The binder covers a mostly greasy patch of its target, where two strands offer their backbones and a helix and several loops frame them. The target is a bacterial MalK-like OB fold domain-containing protein; the binder is a 66-residue minibinder. A structure prediction model generates every structure and binding outcome described here, and none is measured.

Target sequence: MKESMPNSTMIYVTHDQVEAMTLADRIVVLAHKGIAQVGTPLDLYERPENEFVAQFIGSPAMNLWPGKVVRTGKQTEVALDNGGHVVSDIPTNDGDMDMQVNVGVRPEDLVVVESNSVYTGIVKITEILGEVTQVHFETDGDREGVIAKLPGIVHDLRGKELQLGAKASKVHVFSEGQSLLYR
Starting binder sequence: MSSYEEELKELAEEIIKRLRDRDLEKFDEDDVFILVVKGAKNEKEIVEVVKENFERILEAIERMLR

Predicted structure:
């Protein structure tokens, strides 16, 4: 349903996050348990308040990895359960040392690295999507696989091991489903 | 949180409460709805348009669930 208002303000309801992100000046995400987030498309994409929005907004969904805070301050370092390490620009306090967290990185923010990886895995499938190569990694059983969107057209990756990292400004940190940026 | 953001969250919570109070077998934990606001320049305008269209928003969500 679309409504036209004085001063050209319109509101409507959709299930489609791509449509919403394209058209909206402001978005309200409503879930069964309540409001998930209110903001601009950019706010929801760059600064999701919680894991729900982080995985709902953007396609494919944000990758999440469990870990523990091992250094606090103006930047936060997390030792991941998978053995990786990552640094986030989201700050923490001394009391957050050893906090259990989920680290999030969007598929498009992952880059191939040679060290200091958030994730190392074997490529299962690649998909060429215009000027982006979407990479799906092999999983251990029932876990959802990691997905990366590498810039450009990249061939012959199937079966190869890649190490992935991310800039600290693109690393999200969640505790009990809530972003540490919003506390 | 600004007072307008809090007010908007209260309106959204009322929408969800109304949906729960209706016997909507299809409204469950996996349902997500997005209010798209276009043309609004600030949170006050968002609050106003949600208030003015509250029942229409409920009806639209209800139709999407059926």
């Amino acid at each position: 349903m679309k409504e036209s208002m004085p001063n050209s303000t319109m509101i409507y309801v959709t299930h489609d996050q791509v449509e919403a992100m394209t058209l909206a000046d402001r978005i309200v995400v409503l879930a069964h348990k309540g409001i998930a987030q209110v903001g601009t498309p950019l706010d929801l994409y760059e600064r999701p308040e919680n894991e729900f929005v982080a995985q709902f907004i953007g396609s494919p969904a944000m990758n999440l990895w469990p870990g523990k805070v091992v250094r606090t301050g103006k930047q936060t370092e997390v030792a991941l359960d998978n053995g990786g390490h990552v640094v986030s620009d989201i700050p923490t306090n001394d009391g957050d040392m050893d906090m259990q967290v989920n680290v999030g990185v969007r598929p498009e923010d992952l880059v191939v690295v040679e060290s200091n990886s958030v994730y190392t895995g074997i490529v299962k499938i690649t998909e060429i999507l215009g000027e982006v190569t979407q990479v799906h990694f092999e999983t251990d059983g029932d876990r959802e696989g990691v997905i990366a969107k590498l810039p450009g057209i990249v061939h012959d990756l199937r079966g190869k091991e890649l190490q992935l990292g991310a800039k600290a400004s693109k690393v999200h940190v969640f505790s009990e489903g809530q972003s540490l940026l919003y506390r | 949180m600004s007072s307008y953001e809090e007010e908007l969250k209260e309106l959204a919570e009322e929408i969800i409460k109304r949906l729960r109070d209706r016997d909507l077998e299809k409204f469950d934990e996996d349902d997500v709805f997005i209010l798209v606001v276009k043309g609004a320049k600030n949170e006050k305008e968002i609050v106003e348009v949600v208030k003015e269209n509250f029942e229409r928003i409920l009806e639209a969500i209800e139709r999407m669930l059926r």

The binder's strand, residues 33 to 38, runs between the target's two strands, pairing backbone to backbone with Met10, Tyr12 and Thr14 on one side and Arg26, Val28 and Leu30 on the other. Two binder helices pack alongside. This starting design is the first reference. Each mutant is compared with the current reference and replaces it only if it is predicted to bind better.

What happens when a large side chain on the binder's first helix is cut short, as in I16A? Predicted affinity decreases, and the reference stays. Ile16 packs on the target's Leu30 and Gly34; Ala16 keeps only Gly34. The smaller side chain probably gives up useful greasy contact with Leu30.

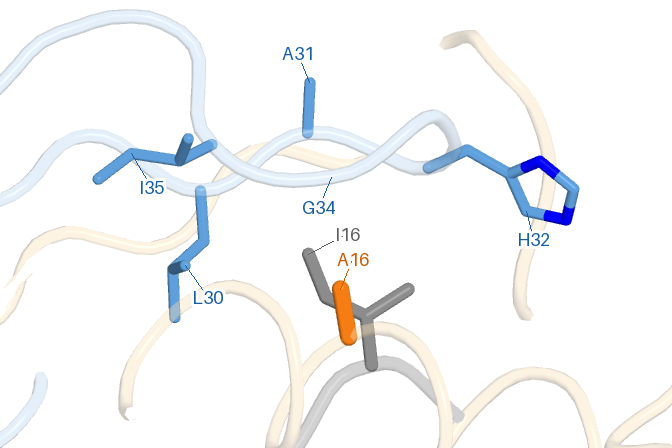
I16A on the binder, with the old side chain in gray, the new one orange, and target residues including Leu30 and Gly34 in blue. Here and below, any dashes link polar atoms that lie close in one sampled model; a bond that most other predictions lack is treated as absent in the text.

Does the charge at position 56, on the binder's second helix, matter? The swap is R56N. Predicted affinity is essentially unchanged, so the reference is kept. Neither Arg56 nor Asn56 holds a steady contact with the target, which fits the flat result.

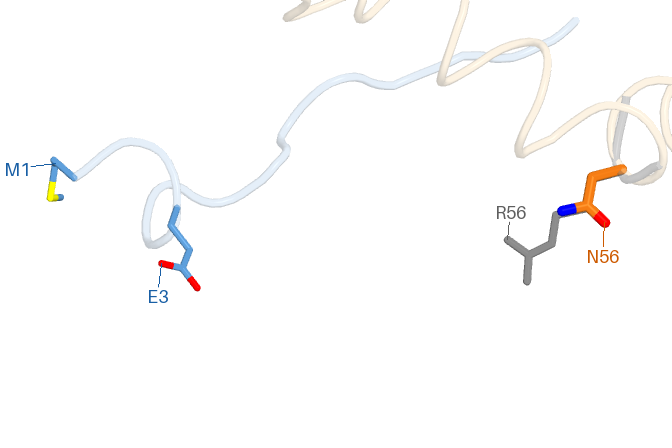
R56N on the binder, with the target's Met1 and Glu3 nearby.

How does the interface take two swaps at once, V37L in the strand and I61N in the second helix? The modelled interaction gets much weaker, and neither swap is carried forward. In the reference, Val37 packs on the target's Ile11 and Arg26, and Ile61 packs on Val13. The mutant has no reliably modelled placement, so its new contacts can't be read. Polar Asn61 may suit greasy Val13 poorly, but the pair can't be separated.

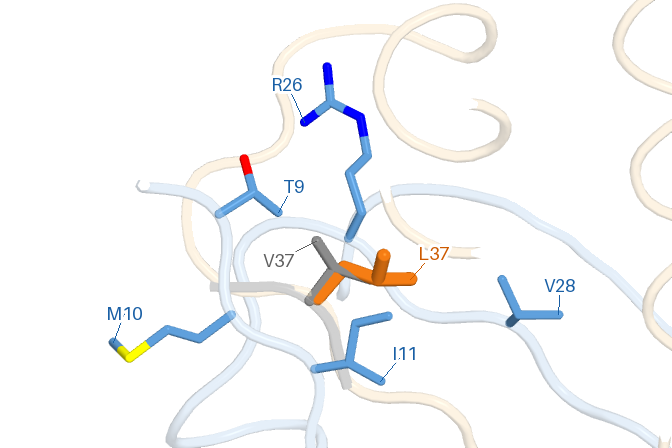
V37L on the binder, beside target residues including Ile11, Arg26 and Val28.

Near the end of the second helix, can a polar side chain stand in for a greasy one, as in M64N? It is predicted to weaken binding greatly, and the reference stands. Met64 packs on the target's Val13, Thr14 and His15. The model finds no dependable position for Asn64; a likely reason is that it is shorter and more polar than this spot favors.

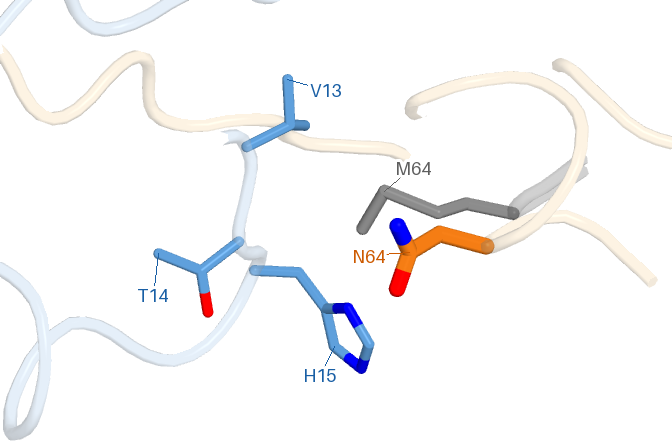
M64N on the binder, with the target's Val13, Thr14 and His15.

What if an aromatic strand residue becomes polar, as in F33Q? Predicted affinity is lower, and Phe33 stays. The backbone pairing with the target's Leu30 survives, but the side chain's packing on Val13 and His15 is gone, and the binder's Met64 also loses His15. Polar Gln33 probably makes a poor partner for Val13.

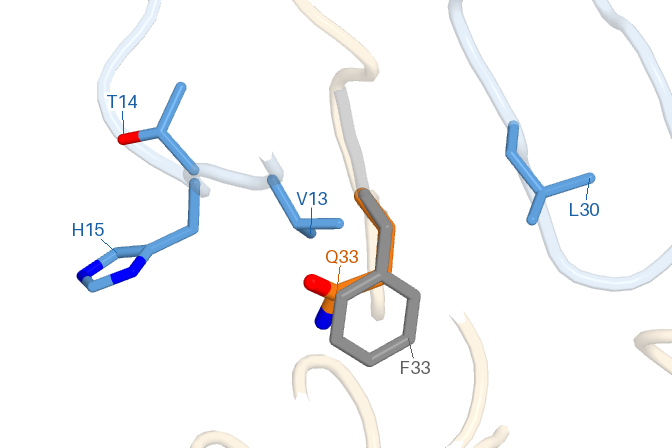
F33Q on the binder, with target residues Val13, His15 and Leu30.

Can both helices change together, with L8K on the first and I57Y on the second? The modelled interaction becomes far weaker, so the reference is unchanged. Leu8 packs on the target's Val28 and Val38, and Ile57 on Ile11. The mutant isn't placed with confidence. A charged Lys8 facing two valines is a plausible problem, though Tyr57 may share the blame.

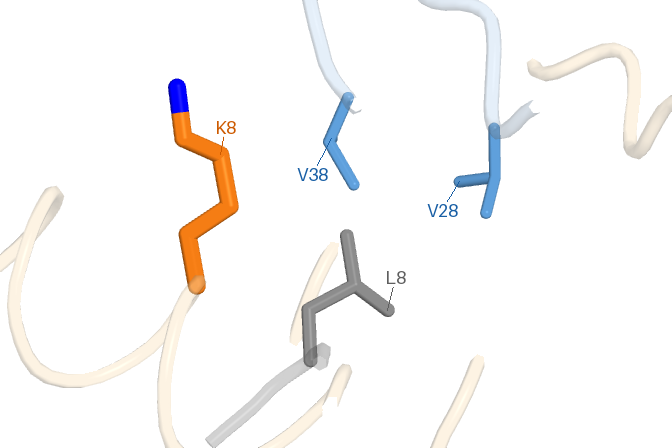
L8K on the binder, with the target's Val28 and Val38.

Is there room for an aromatic ring at the strand's edge and a charge just after it? This mutant joins V37F to G39D. Predicted affinity barely moves, and neither swap is adopted. Phe37 keeps Val37's packing on the target's Ile11 and Arg26 and adds Val28. Asp39 keeps the backbone hydrogen bond to Asp25 but brings a like charge close to it, while the binder's Lys38 and Asn53 each lose a contact. Gains and losses may simply offset.

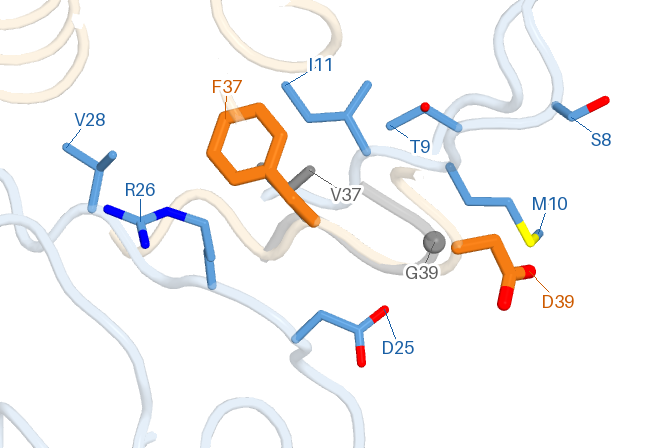
V37F and G39D on the binder, near target residues including Ile11, Asp25, Arg26 and Val28.

What follows from shortening a charged side chain on the first helix and enlarging a small one on the second, with R20N and A60L? Together they are predicted to weaken binding, and the reference remains. Arg20's side chain hydrogen-bonds to the backbone of the target's His32; Asn20 only grazes that residue, perhaps because it is shorter. Leu60 still packs on Val13, as Ala60 does, and the binder's Asn53 loses Ile11. The share of each swap is unknown.

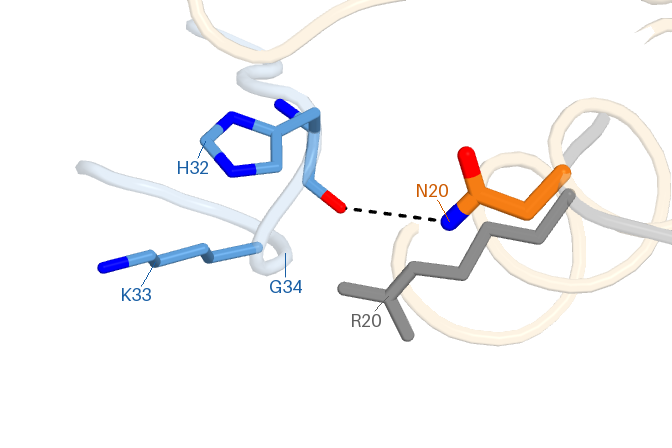
R20N on the binder, with the target's His32, Lys33 and Gly34.

Now two neighbors at the start of the strand change, V32T and I34M. What does the model make of them? Predicted affinity increases, and both swaps enter the new reference. Thr32 packs on the target's Phe52 and Phe56, just as Val32 does. Met34 keeps Ile34's contacts with Thr14, Gln17, Ala20 and Phe56 and adds His15, Asp16 and Ile27. The longer Met34 may explain the gain, but the swaps aren't tested apart.

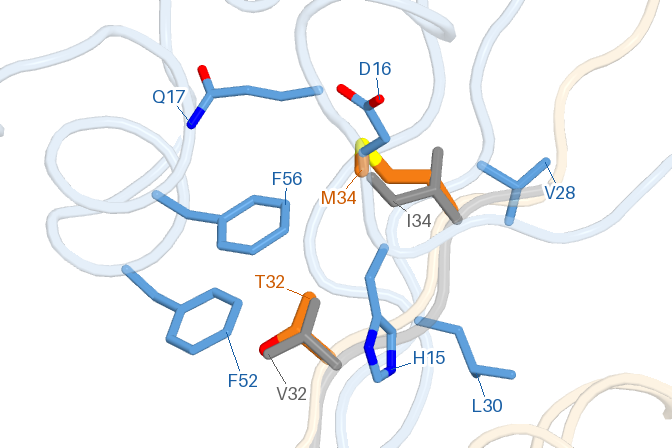
V32T and I34M on the binder, with target residues including His15, Asp16, Phe52 and Phe56.

Position 33 comes up again, this time with a smaller greasy residue: F33V. Does size matter here? The modelled interaction gets stronger, and Val33 joins the reference. In the reference it replaces, Phe33 packs only on the target's Val13; Val33 packs on Val13, His15 and Leu30 and keeps the backbone pairing. The binder's Phe27 also gains Leu30 and Ala31. A compact greasy side chain probably fits better among these residues.

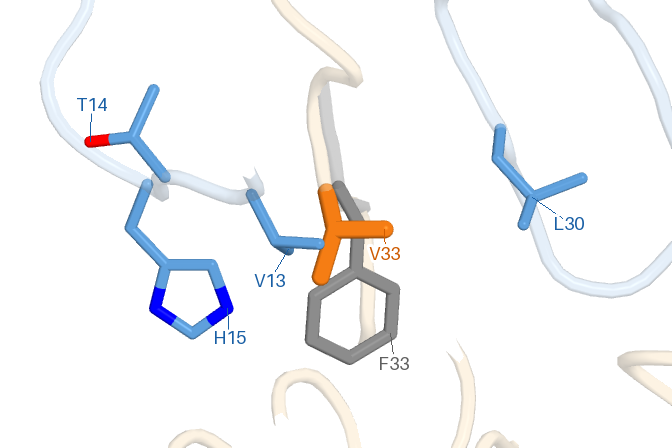
F33V on the binder, with the target's Val13, His15 and Leu30.

Would a greasy residue help in the loop before the strand, as in D31I? It is predicted to weaken binding, so Asp31 stays. Both Asp31 and Ile31 only brush the target's Leu30, Ala31 and His32. The visible losses lie next door: the binder's Phe27 lets go of Leu30 and Ala31, and Glu29 of His32. The contacts don't show why the swap causes this.

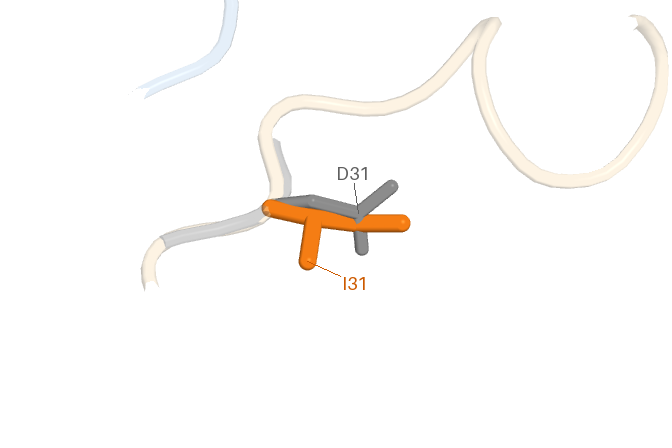
D31I on the binder, where no target residue is close enough to be drawn.

Can two loop charges be removed, with E29Q before the strand and K41V after it? Predicted affinity holds about level, and the reference keeps Glu29 and Lys41. Gln29 packs on the target's His32 as Glu29 does, and Val41 gains a backbone hydrogen bond to Arg26. The model apparently needs neither charge.

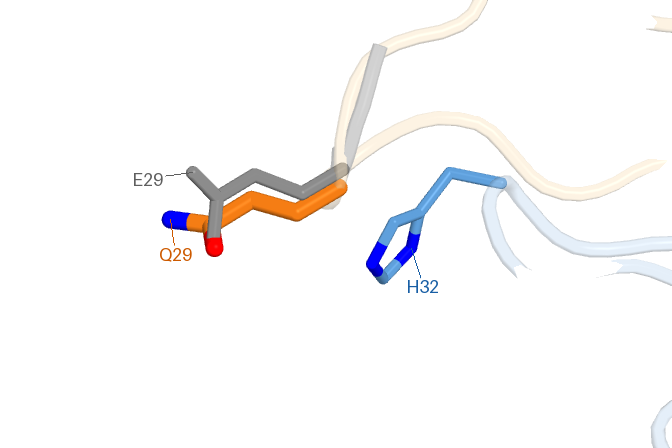
E29Q on the binder, with the target's His32.

If Ile31 is one alternative to Asp31, how does a small polar one, D31S, compare? Predicted affinity falls again, and Asp31 is retained. Ser31 gains backbone pairing with the target's His32, yet Phe27 once more loses Leu30 and Ala31. Both swaps at this position remove a negative charge, which may matter, but the contacts don't prove it.

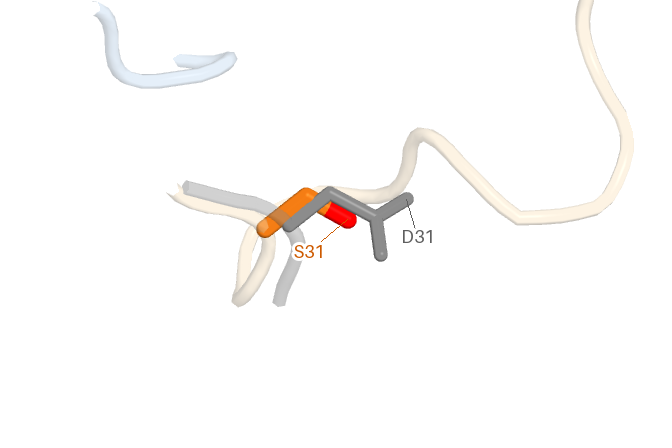
D31S on the binder, where no target residue is close enough to be drawn.

Can flexible methionine serve in two places, F27M in the loop and V36M in the strand? The mutant's predicted affinity is lower, and neither swap is kept. Met27 retains only His32 from Phe27's contacts with Leu30, Ala31 and His32. Met36 keeps Val36's partners and adds the target's Thr14 and Glu19, but the binder's Val33 and Leu35 lose Val13. Losing the aromatic ring at 27 may hurt, though the pair hides which swap matters.

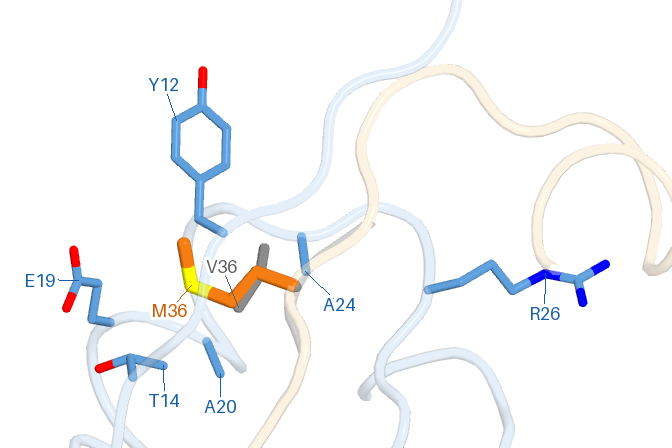
V36M on the binder, with target residues including Tyr12, Thr14, Glu19 and Ala24.

Back at the second helix's end, what does M64P do? It is predicted to weaken binding, and Met64 remains. Pro64 has no steady contact with the target, whereas Met64 packs on Val13, Thr14 and His15. As with Asn64, a shorter side chain probably can't replace that greasy reach.

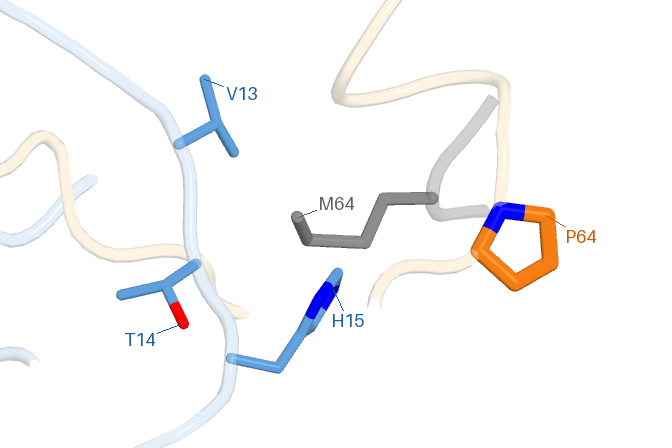
M64P on the binder, with the target's Val13, Thr14 and His15.

The overall best design is therefore the start plus V32T, I34M and F33V, and its predicted affinity is much higher than the start's.

Final binder sequence: MSSYEEELKELAEEIIKRLRDRDLEKFDEDDTVMLVVKGAKNEKEIVEVVKENFERILEAIERMLR

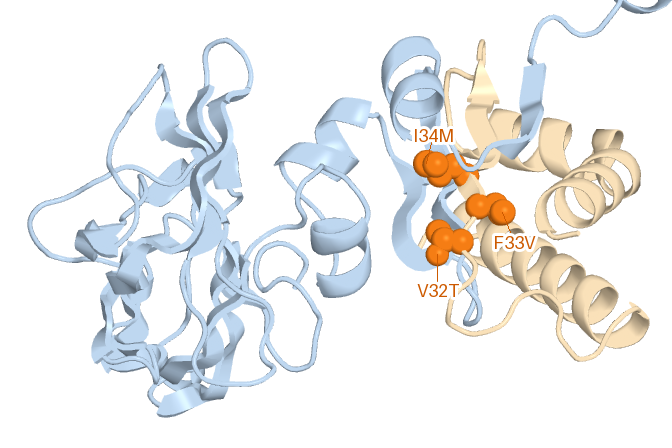
The whole final complex, with the target pale blue, the binder pale orange, and the side chains that differ from the start as orange spheres.

For this target, the predictions favor a binder strand that pairs with both target strands and carries greasy side chains. Position 33 does best with compact Val; Phe is weaker and polar Gln weaker still. Thr32 and Met34 work as a pair, with their separate shares unknown. On the helices, keep Ile16 for Leu30 and long, greasy Met64 for Val13, Thr14 and His15. Leu8, Arg20, Phe27 and Ile61 also look worth keeping, but each is tested only alongside another swap. Asp31 is best left alone, for reasons the contacts leave open. Positions 29, 41 and 56 tolerate the changes tried, as do 37 and 39 when changed to Phe and Asp together. Above all, avoid trimming or adding polarity where the binder meets Val13 and Leu30.